The target is a type II toxin-antitoxin system RelE/ParE family toxin from a Verrucomicrobiota bacterium.

Target sequence: MEPWKIVFDEAAFHLFTASSAFERRKLLDAFADLRTNPQRDADYEGKDAAGRILSVWAMRPFLITYWLDSFISEIRIVNIEKIKY

Starting design, a 64-residue minibinder: DPAYSIKPDGEVVLNFDSSEVEIKSVLLEEEDGVFRFTIFYLLPGEPREQILEISAEDFLTDAN

This is the structural model for those sequences.
Amino acid sequence: MEPWKIVFDEAAFHLFTASSAFERRKLLDAFADLRTNPQRDADYEGKDAAGRILSVWAMRPFLITYWLDSFISEIRIVNIEKIKY
Amino acid sequence: DPAYSIKPDGEVVLNFDSSEVEIKSVLLEEEDGVFRFTIFYLLPGEPREQILEISAEDFLTDAN
């Protein structure tokens, strides 16, 4: 079984690198959790412009939007949003 | 030229031809205390890739 890989779309990549070191640590932990359990329950579902179903995980303070490309074992991180409370 | 720089606010700026590029996707890998970003991008008319590496110490430590 091949390990799952984290692949960012552009917007998610920019948010990730623009985050603080502490926030990047939290995001990396979340990605590791996704890589070990890619079929985890999402908090919400969304849809992209092409109609693809997206999973949304509310990992405070972030919303991580992703989908799984199971043919090539990639977790595609479409967006990361920082939620202010 | 270094592969990256870290701004005072903590933002990591990757050193590649980014002024005219369209980033399609970025693969993240980690090996031996180094994060590797494989950046798949378009430069006018052609797909390209560039690999940039950042030490975990630099990436996970605030620069100030």
């Amino acid at each position: 079984m091949e390990p799952w890989k984290i692949v960012f779309d552009e917007a998610a990549f920019h948010l990730f690198t623009a985050s603080s070191a502490f926030e990047r640590r939290k995001l990396l932990d979340a990605f590791a959790d996704l890589r070990t359990n890619p079929q985890r329950d999402a908090d919400y579902e969304g849809k992209d412009a092409a109609g693809r179903i997206l999973s949304v995980w509310a990992m405070r303070p972030f919303l991580i939007t992703y989908w799984l490309d199971s043919f090539i074992s990639e977790i595609r991180i479409v967006n990361i949003e920082k939620i202010k409370y | 030229d270094p592969a990256y720089s870290i701004k005072p606010d903590g933002e990591v700026v990757l050193n590649f031809d980014s002024s005219e590029v369209e980033i399609k996707s970025v693969l993240l890998e980690e090996e031996d205390g180094v994060f590797r970003f494989t950046i798949f991008y378009l430069l006018p008319g052609e797909p390209r890739e560039q690999i940039l590496e950042i030490s975990a110490e630099d990436f996970l430590t605030d620069a100030n």

All structures and binding changes described here are computed predictions, not laboratory measurements.

## Variant 1

D9->S/R48->K/D62->E is predicted to diminish binding relative to the starting design. Binder positions 9 and 48 make no lasting contact before or after. In a binder loop, D62 hydrogen-bonds to the backbone of target A21, whereas the longer E62 only grazes that residue. Binder F59 also stops packing against target R24 and L28, which may outweigh new contacts made by binder L28 and E30. The starting design is kept.

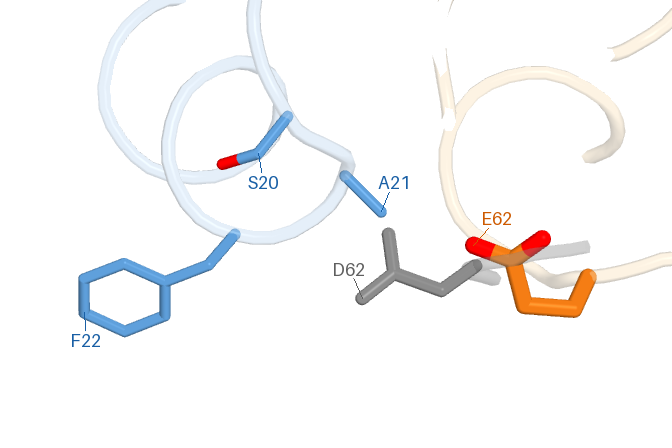
D62->E beside target S20, A21 and F22, with the old side chain in gray, the new one in orange and the target residues in blue. Throughout, dashed lines are the polar contacts of just the one model drawn; the text goes by what most predictions agree on, which may be fewer bonds.

## Variant 2

D1->M/D62->E is expected to be a weaker binder than the starting design. Neither residue at the binder's N-terminus engages the target. The contact changes repeat those of variant 1, including the lost hydrogen bond to target A21 and the reduced packing of binder F59. This suggests a role for the shared D62->E, although neither variant tests it alone. Both substitutions are dropped.

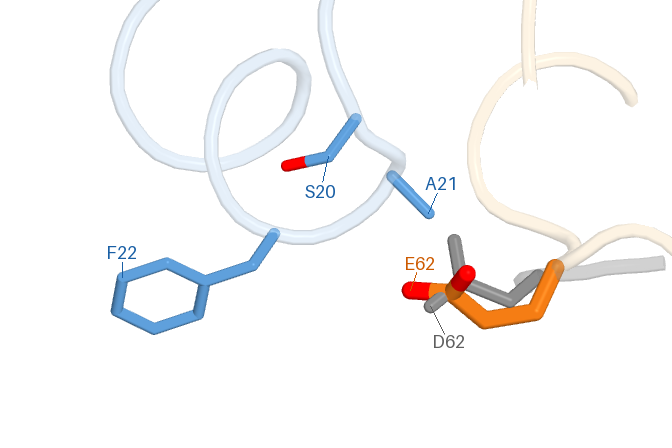
D62->E in variant 2, with target S20, A21 and F22.

## Variant 3

A3->V/L27->I/D62->E is predicted to boost binding. Binder position 3 has no steady contact either way. On the binder's third strand, L27 lies against target K5, while I27 lies against target V7, a pairing of two beta-branched hydrophobic residues well suited to strands. This time E62 keeps the hydrogen bond to target A21 and also packs against it. Binder D9 gains a backbone hydrogen bond to target R24 and binder V12 meets target F13, although the second strand loses other contacts.

E62 thus behaves differently in different company, and no single substitution can take the credit. All three are carried forward in the best design so far.

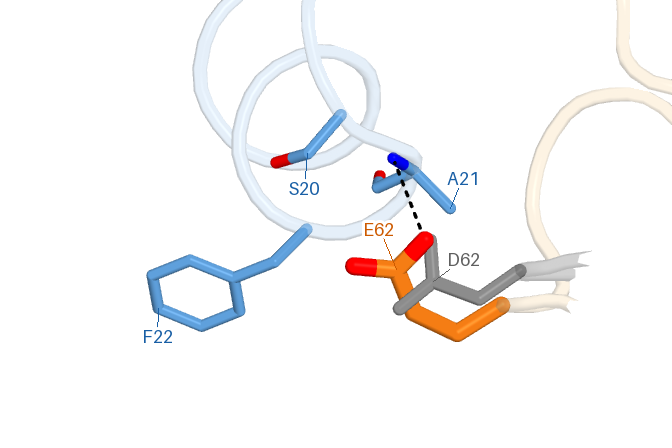
D62->E in variant 3, next to target S20, A21 and F22.

## Variant 4

L28->K/F59->Y/E62->Y is strongly disfavored by the calculation. In the best design so far, binder L28 pairs its backbone with target I6 and touches target F8, binder F59 rests on target F16 and R24, and binder E62 holds target A21. The variant cannot be placed reliably, so its contacts are unknown. Adding a charge and a hydroxyl at two largely hydrophobic sites is a plausible cause, and the variant is discarded.

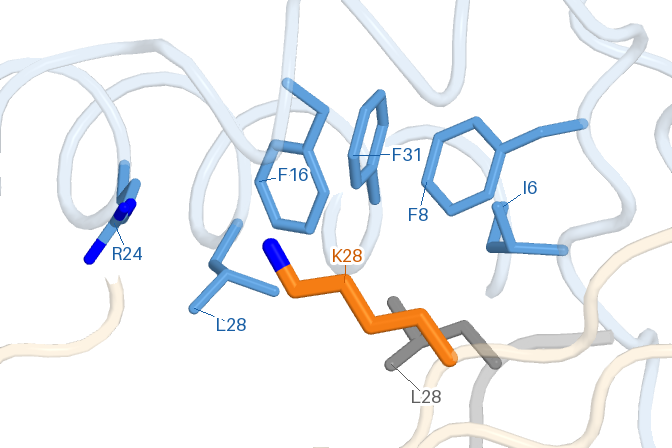
L28->K, with the variant laid onto the earlier pose, among target I6, F8, F16, R24, L28 and F31.

## Variant 5

G10->L/I39->S/L60->W is expected to be a far weaker binder and is set aside. Beforehand, binder G10 skims target T17 and R24, binder I39 covers target F13, and binder L60 fits against target R24, R25 and L28. Again no dependable arrangement of the complex emerges. Serine may remove useful hydrophobic surface, while leucine and tryptophan may crowd the target's helices.

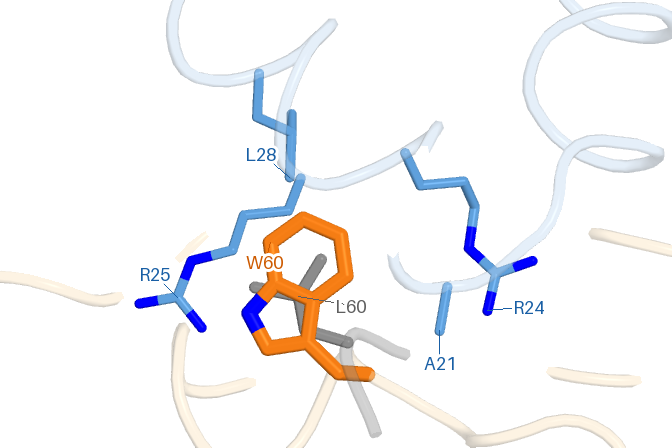
L60->W with target A21, R24, R25 and L28.

## Variant 6

E11->Y/T61->L is predicted to diminish binding sharply. Both original residues only brush the target. Y11, on the binder's second strand, now packs against target R24, while L61 makes no lasting contact. The binder shifts, its D9 losing the hydrogen bond to target R24 and its V12 leaving target F13 and T17. The new contacts apparently cannot replace these, and neither substitution is kept.

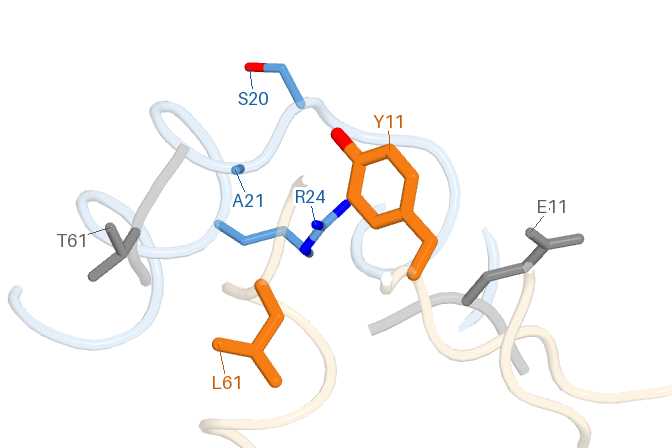
E11->Y/T61->L near target S20, A21 and R24, with the old binder laid onto the new pose.

## Variant 7

The calculation disfavors G10->W/F35->M. Binder W10 reaches target T17, which glycine hardly touches, and position 35 on the fourth strand trades target L28 for target R35. The binder moves, losing the same D9 and V12 contacts as in variant 6. Glycine has no side chain, so its value may lie in letting the second strand approach closely. The best design so far is unchanged.

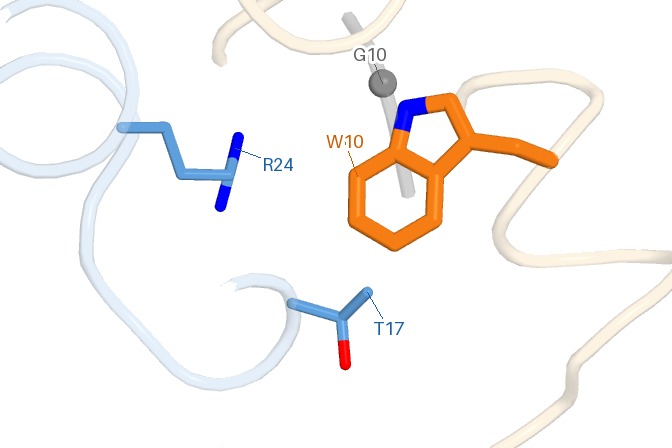
G10->W beside target T17 and R24, with the old binder superimposed on the new pose.

## Variant 8

With D9->Y/F59->W, the design is expected to be a much weaker binder. Y9 loses the backbone hydrogen bond to target R24. W59, in the binder's helix, keeps its own bond to that arginine and still touches target F16, but its ring now packs on target F13 instead of R24. Binder V12, I27 and E62 each lose a contact. The larger ring may disturb the surrounding fit, though Y9 could also be responsible, and both are dropped.

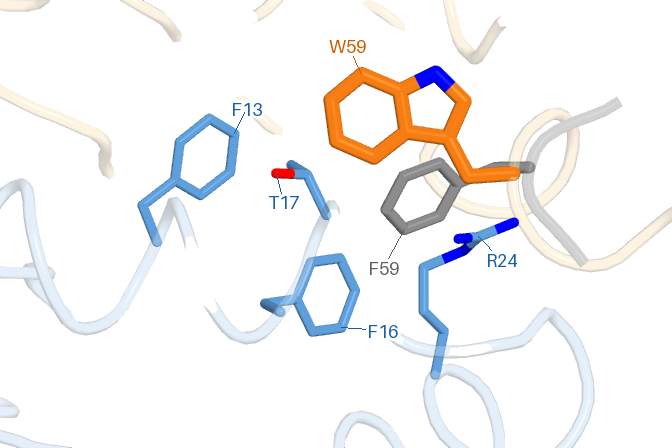
F59->W among target F13, F16, T17 and R24.

## Variant 9

V12->L/F59->Q is heavily disfavored by the calculation and goes no further. Binder V12 spans target F13 and T17, whereas L12 lies on target T17 and R24. Q59 moves from target F16 and R24 to target R25 and L28 as the binder shifts. Both positions therefore give up an aromatic partner, and a polar glutamine is probably a poor replacement for a phenyl ring here.

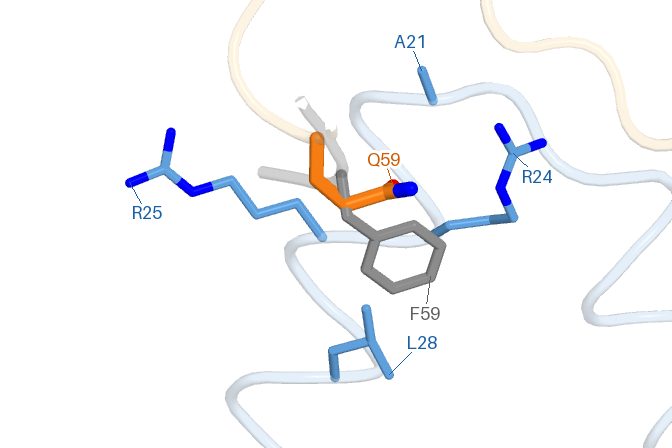
F59->Q with target A21, R24, R25 and L28, the old binder overlaid on the new pose.

## Variant 10

K24->Y/I39->M/T61->V is predicted to diminish binding. Binder positions 24 and 61 remain at the fringe of the interface, and M39 packs against target F13 as isoleucine does. Binder E29 even gains a salt bridge to target K5. The contacts do not explain this outcome, and the variant is not retained.

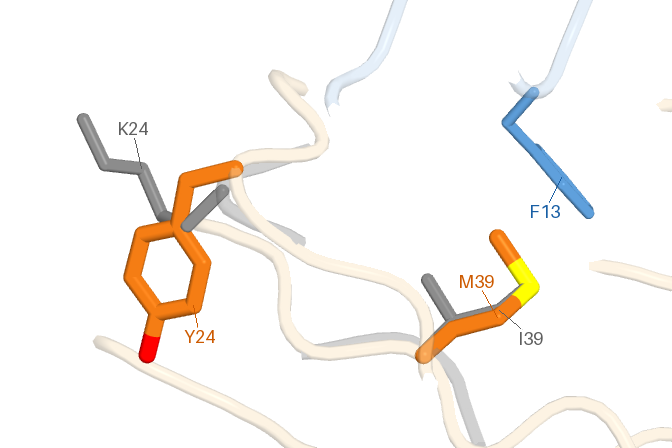
K24->Y/I39->M shown with target F13.

## Variant 11

L28->F/F37->I/E62->G is expected to be a far weaker binder. Binder F28 keeps the backbone pairing and extends its packing from target F8 to target F16 and L28. However, binder F37 spans target F13 and F16, while I37 reaches only F13. G62 loses the hold on target A21, and binder L60 leaves target R24. Extra packing at one site seems not to repay losses at the others, so all three substitutions are dropped.

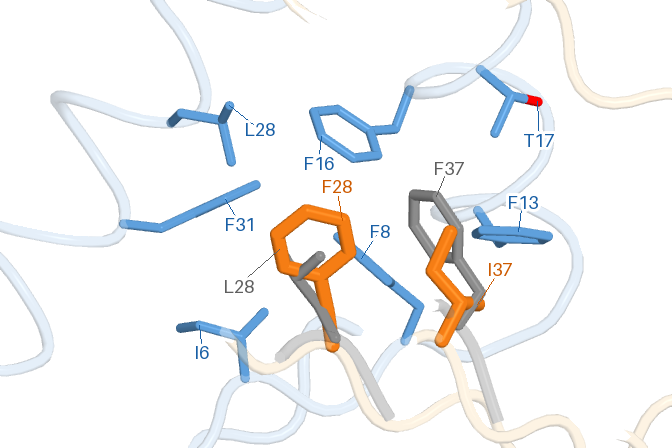
L28->F/F37->I against target I6, F8, F13, F16, T17, L28 and F31.

## Variant 12

I23->V/L28->R is disfavored by the calculation and is left behind. Binder V23 touches target E10 as isoleucine does. Binder R28 preserves the backbone bond to target I6 and packs against target F8 and L28, but brings its positive charge close to target R35. Repulsion is a reasonable explanation: arginine's long stem can imitate leucine, but its charged tip needs suitable surroundings.

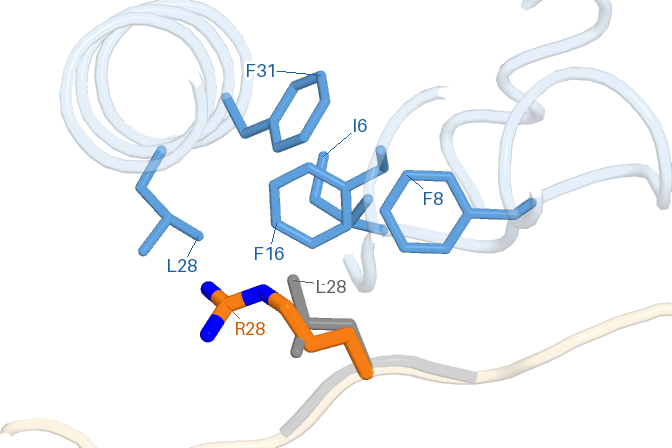
L28->R with target I6, F8, F16, L28 and F31.

## Variant 13

S25->F/F59->Q is predicted to diminish binding greatly. On the binder's third strand, F25 packs against target V7, which serine only skims. Q59 loses both the packing on target F16 and R24 and the backbone hydrogen bond to R24, and the binder shifts. Two variants containing Q59 now fare very poorly, which suggests that F59 is an anchor. Neither substitution is adopted.

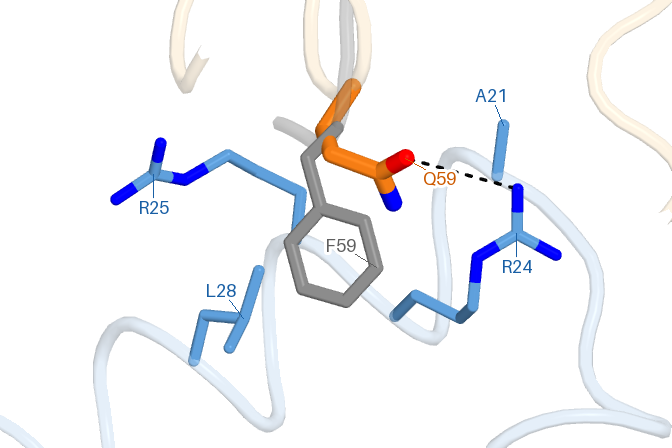
F59->Q near target A21, R24, R25 and L28, with the old binder laid onto the new pose.

## Variant 14

The calculation strongly disfavors G10->W/F37->I/L60->Q. Binder I37 and Q60 make no steady contact, leaving behind the target F13/F16 and R24/R25/L28 patches, respectively. In the rearranged complex, W10 lies on target F16 and L28, which binder F59 and F35 respectively vacate. The tryptophan appears to take over surface that was already covered. The best design so far stands.

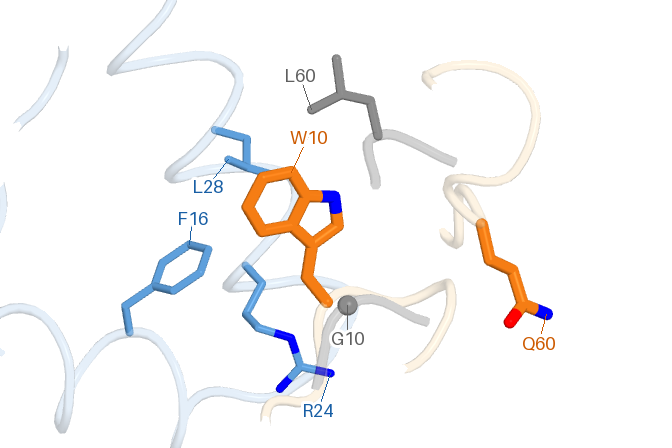
G10->W/L60->Q with target F16, R24 and L28, the old binder superimposed on the new pose.

## Variant 15

V12->E/F35->L is expected to be a much weaker binder and is discarded. E12 loses valine's contacts with target F13 and T17, plausibly because burying a carboxylate against a hydrophobic ring is costly. Binder L35, like M35 earlier, moves from target L28 to target R35. The whole binder shifts, and its D9 and F59 both lose contacts with target R24.

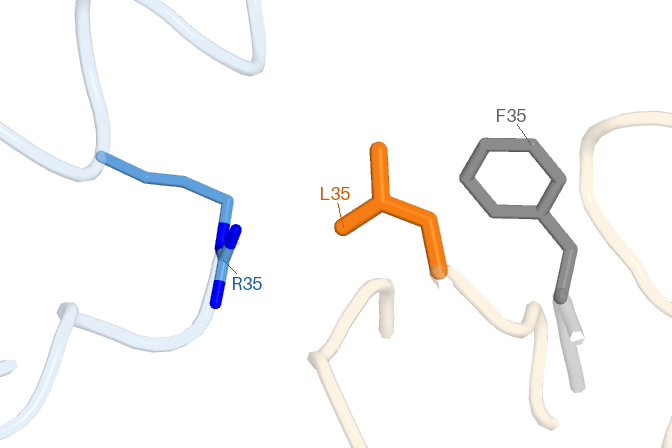
F35->L beside target R35, with the old binder overlaid on the new pose.

## Variant 16

V12->F/F37->L/L60->K is predicted to diminish binding by a wide margin. Binder F12 exchanges target F13 for R24, and binder L37 no longer packs on target F13 or F16. Of leucine's partners, K60 retains only target R25, and its positive charge probably suits this arginine-bearing helix poorly. Each position loses a hydrophobic partner, and none of the substitutions is kept.

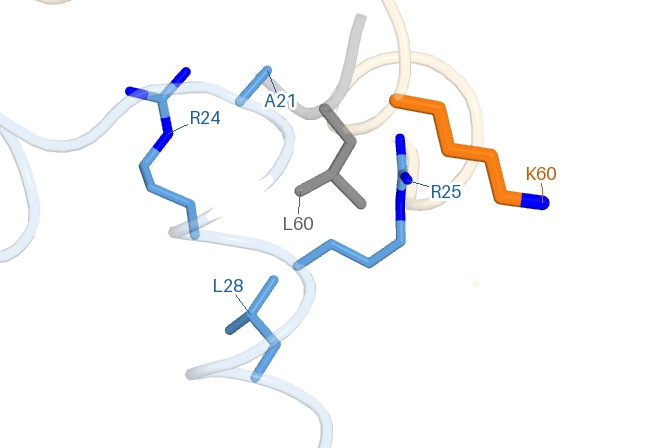
L60->K among target A21, R24, R25 and L28.

## Variant 17

D9->S/T61->N is favored by the calculation. Both positions lie in binder loops. S9 keeps the hydrogen bond to target R24, which uses the binder's backbone and so does not require aspartate. N61, like threonine, only grazes the target. Binder E29 gains a salt bridge to target K5, while binder E62 loses its hydrogen bond to target A21.

These contacts give no clear explanation, since the same salt bridge appears in disfavored variants, and S9 also occurs in variant 1. Both substitutions are carried forward in the new best design so far.

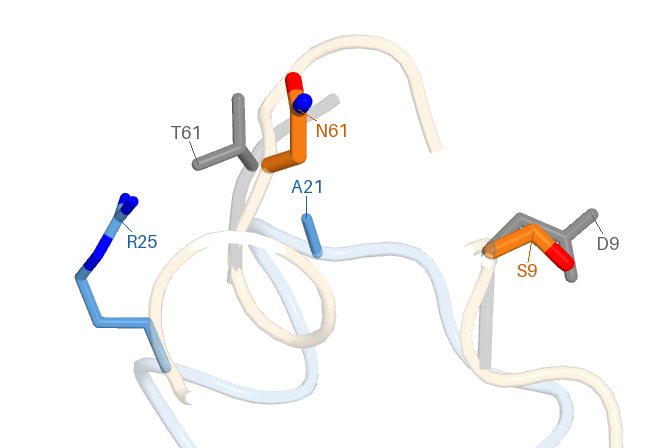
D9->S/T61->N shown with target A21 and R25.

## Variant 18

V12->I/F37->M/N64->E is expected to be a weaker binder than variant 17. Binder I12 keeps target T17 but loses target F13, and the flexible M37 only brushes target F13 and F16, where phenylalanine packs. At the binder's C-terminus, E64 gives up a marginal contact with target A21. Poorer coverage of the two target rings is the likely cost, and the variant is dropped.

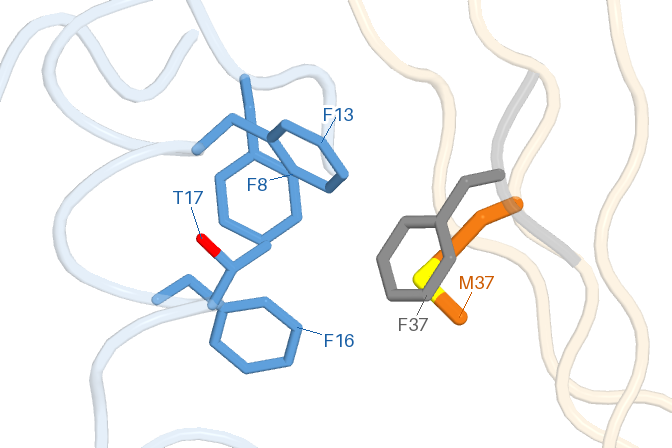
F37->M with target F8, F13, F16 and T17.

## The resulting design

The best design overall is variant 17, which carries A3->V/D9->S/L27->I/T61->N/D62->E. It is expected to be a far stronger binder than the starting design, and its interface is modelled with confidence.

Final sequence: DPVYSIKPSGEVVLNFDSSEVEIKSVILEEEDGVFRFTIFYLLPGEPREQILEISAEDFLNEAN

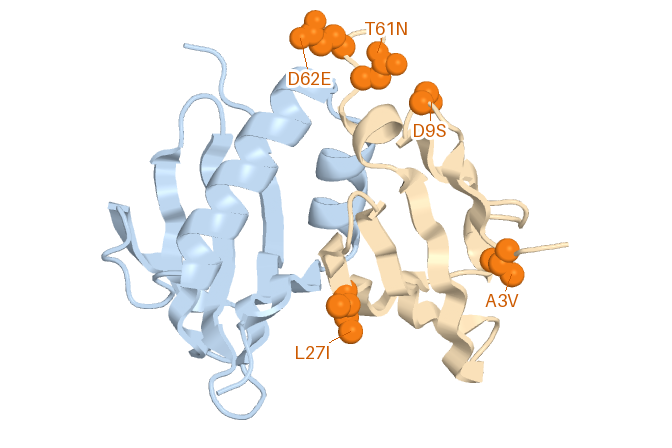
The whole final complex, with the target in pale blue, the binder in pale orange and the side chains that differ from the start as orange spheres.

## What this target wants

The predictions favor a binder that pairs with the target's strand and covers the neighboring hydrophobic surface. Binder V26 and L28 form backbone hydrogen bonds with target F8 and I6, while binder I27 packs against target V7 and binder E29 pairs with target K5. Aliphatic side chains suit positions 26 to 28.

Over the target's helices, the favored design keeps phenylalanine at binder positions 35, 37 and 59, together covering target F13, F16 and L28. Binder V12, I23 and I39 add compact hydrophobic contacts around target F13, and binder L60 lies against target R24, R25 and L28. The backbones of binder S9, G10 and F59 hydrogen-bond to target R24, and glycine appears to suit the close approach at position 10.

The predictions argue against bulk at binder position 10, larger or charged residues at 12, positive charge at 28, polar residues at 59 and 60, and replacing any of the three phenylalanines. These lessons are inferences, because every variant combines substitutions. The favored changes leave the central hydrophobic anchors intact and adjust only loops and one strand residue.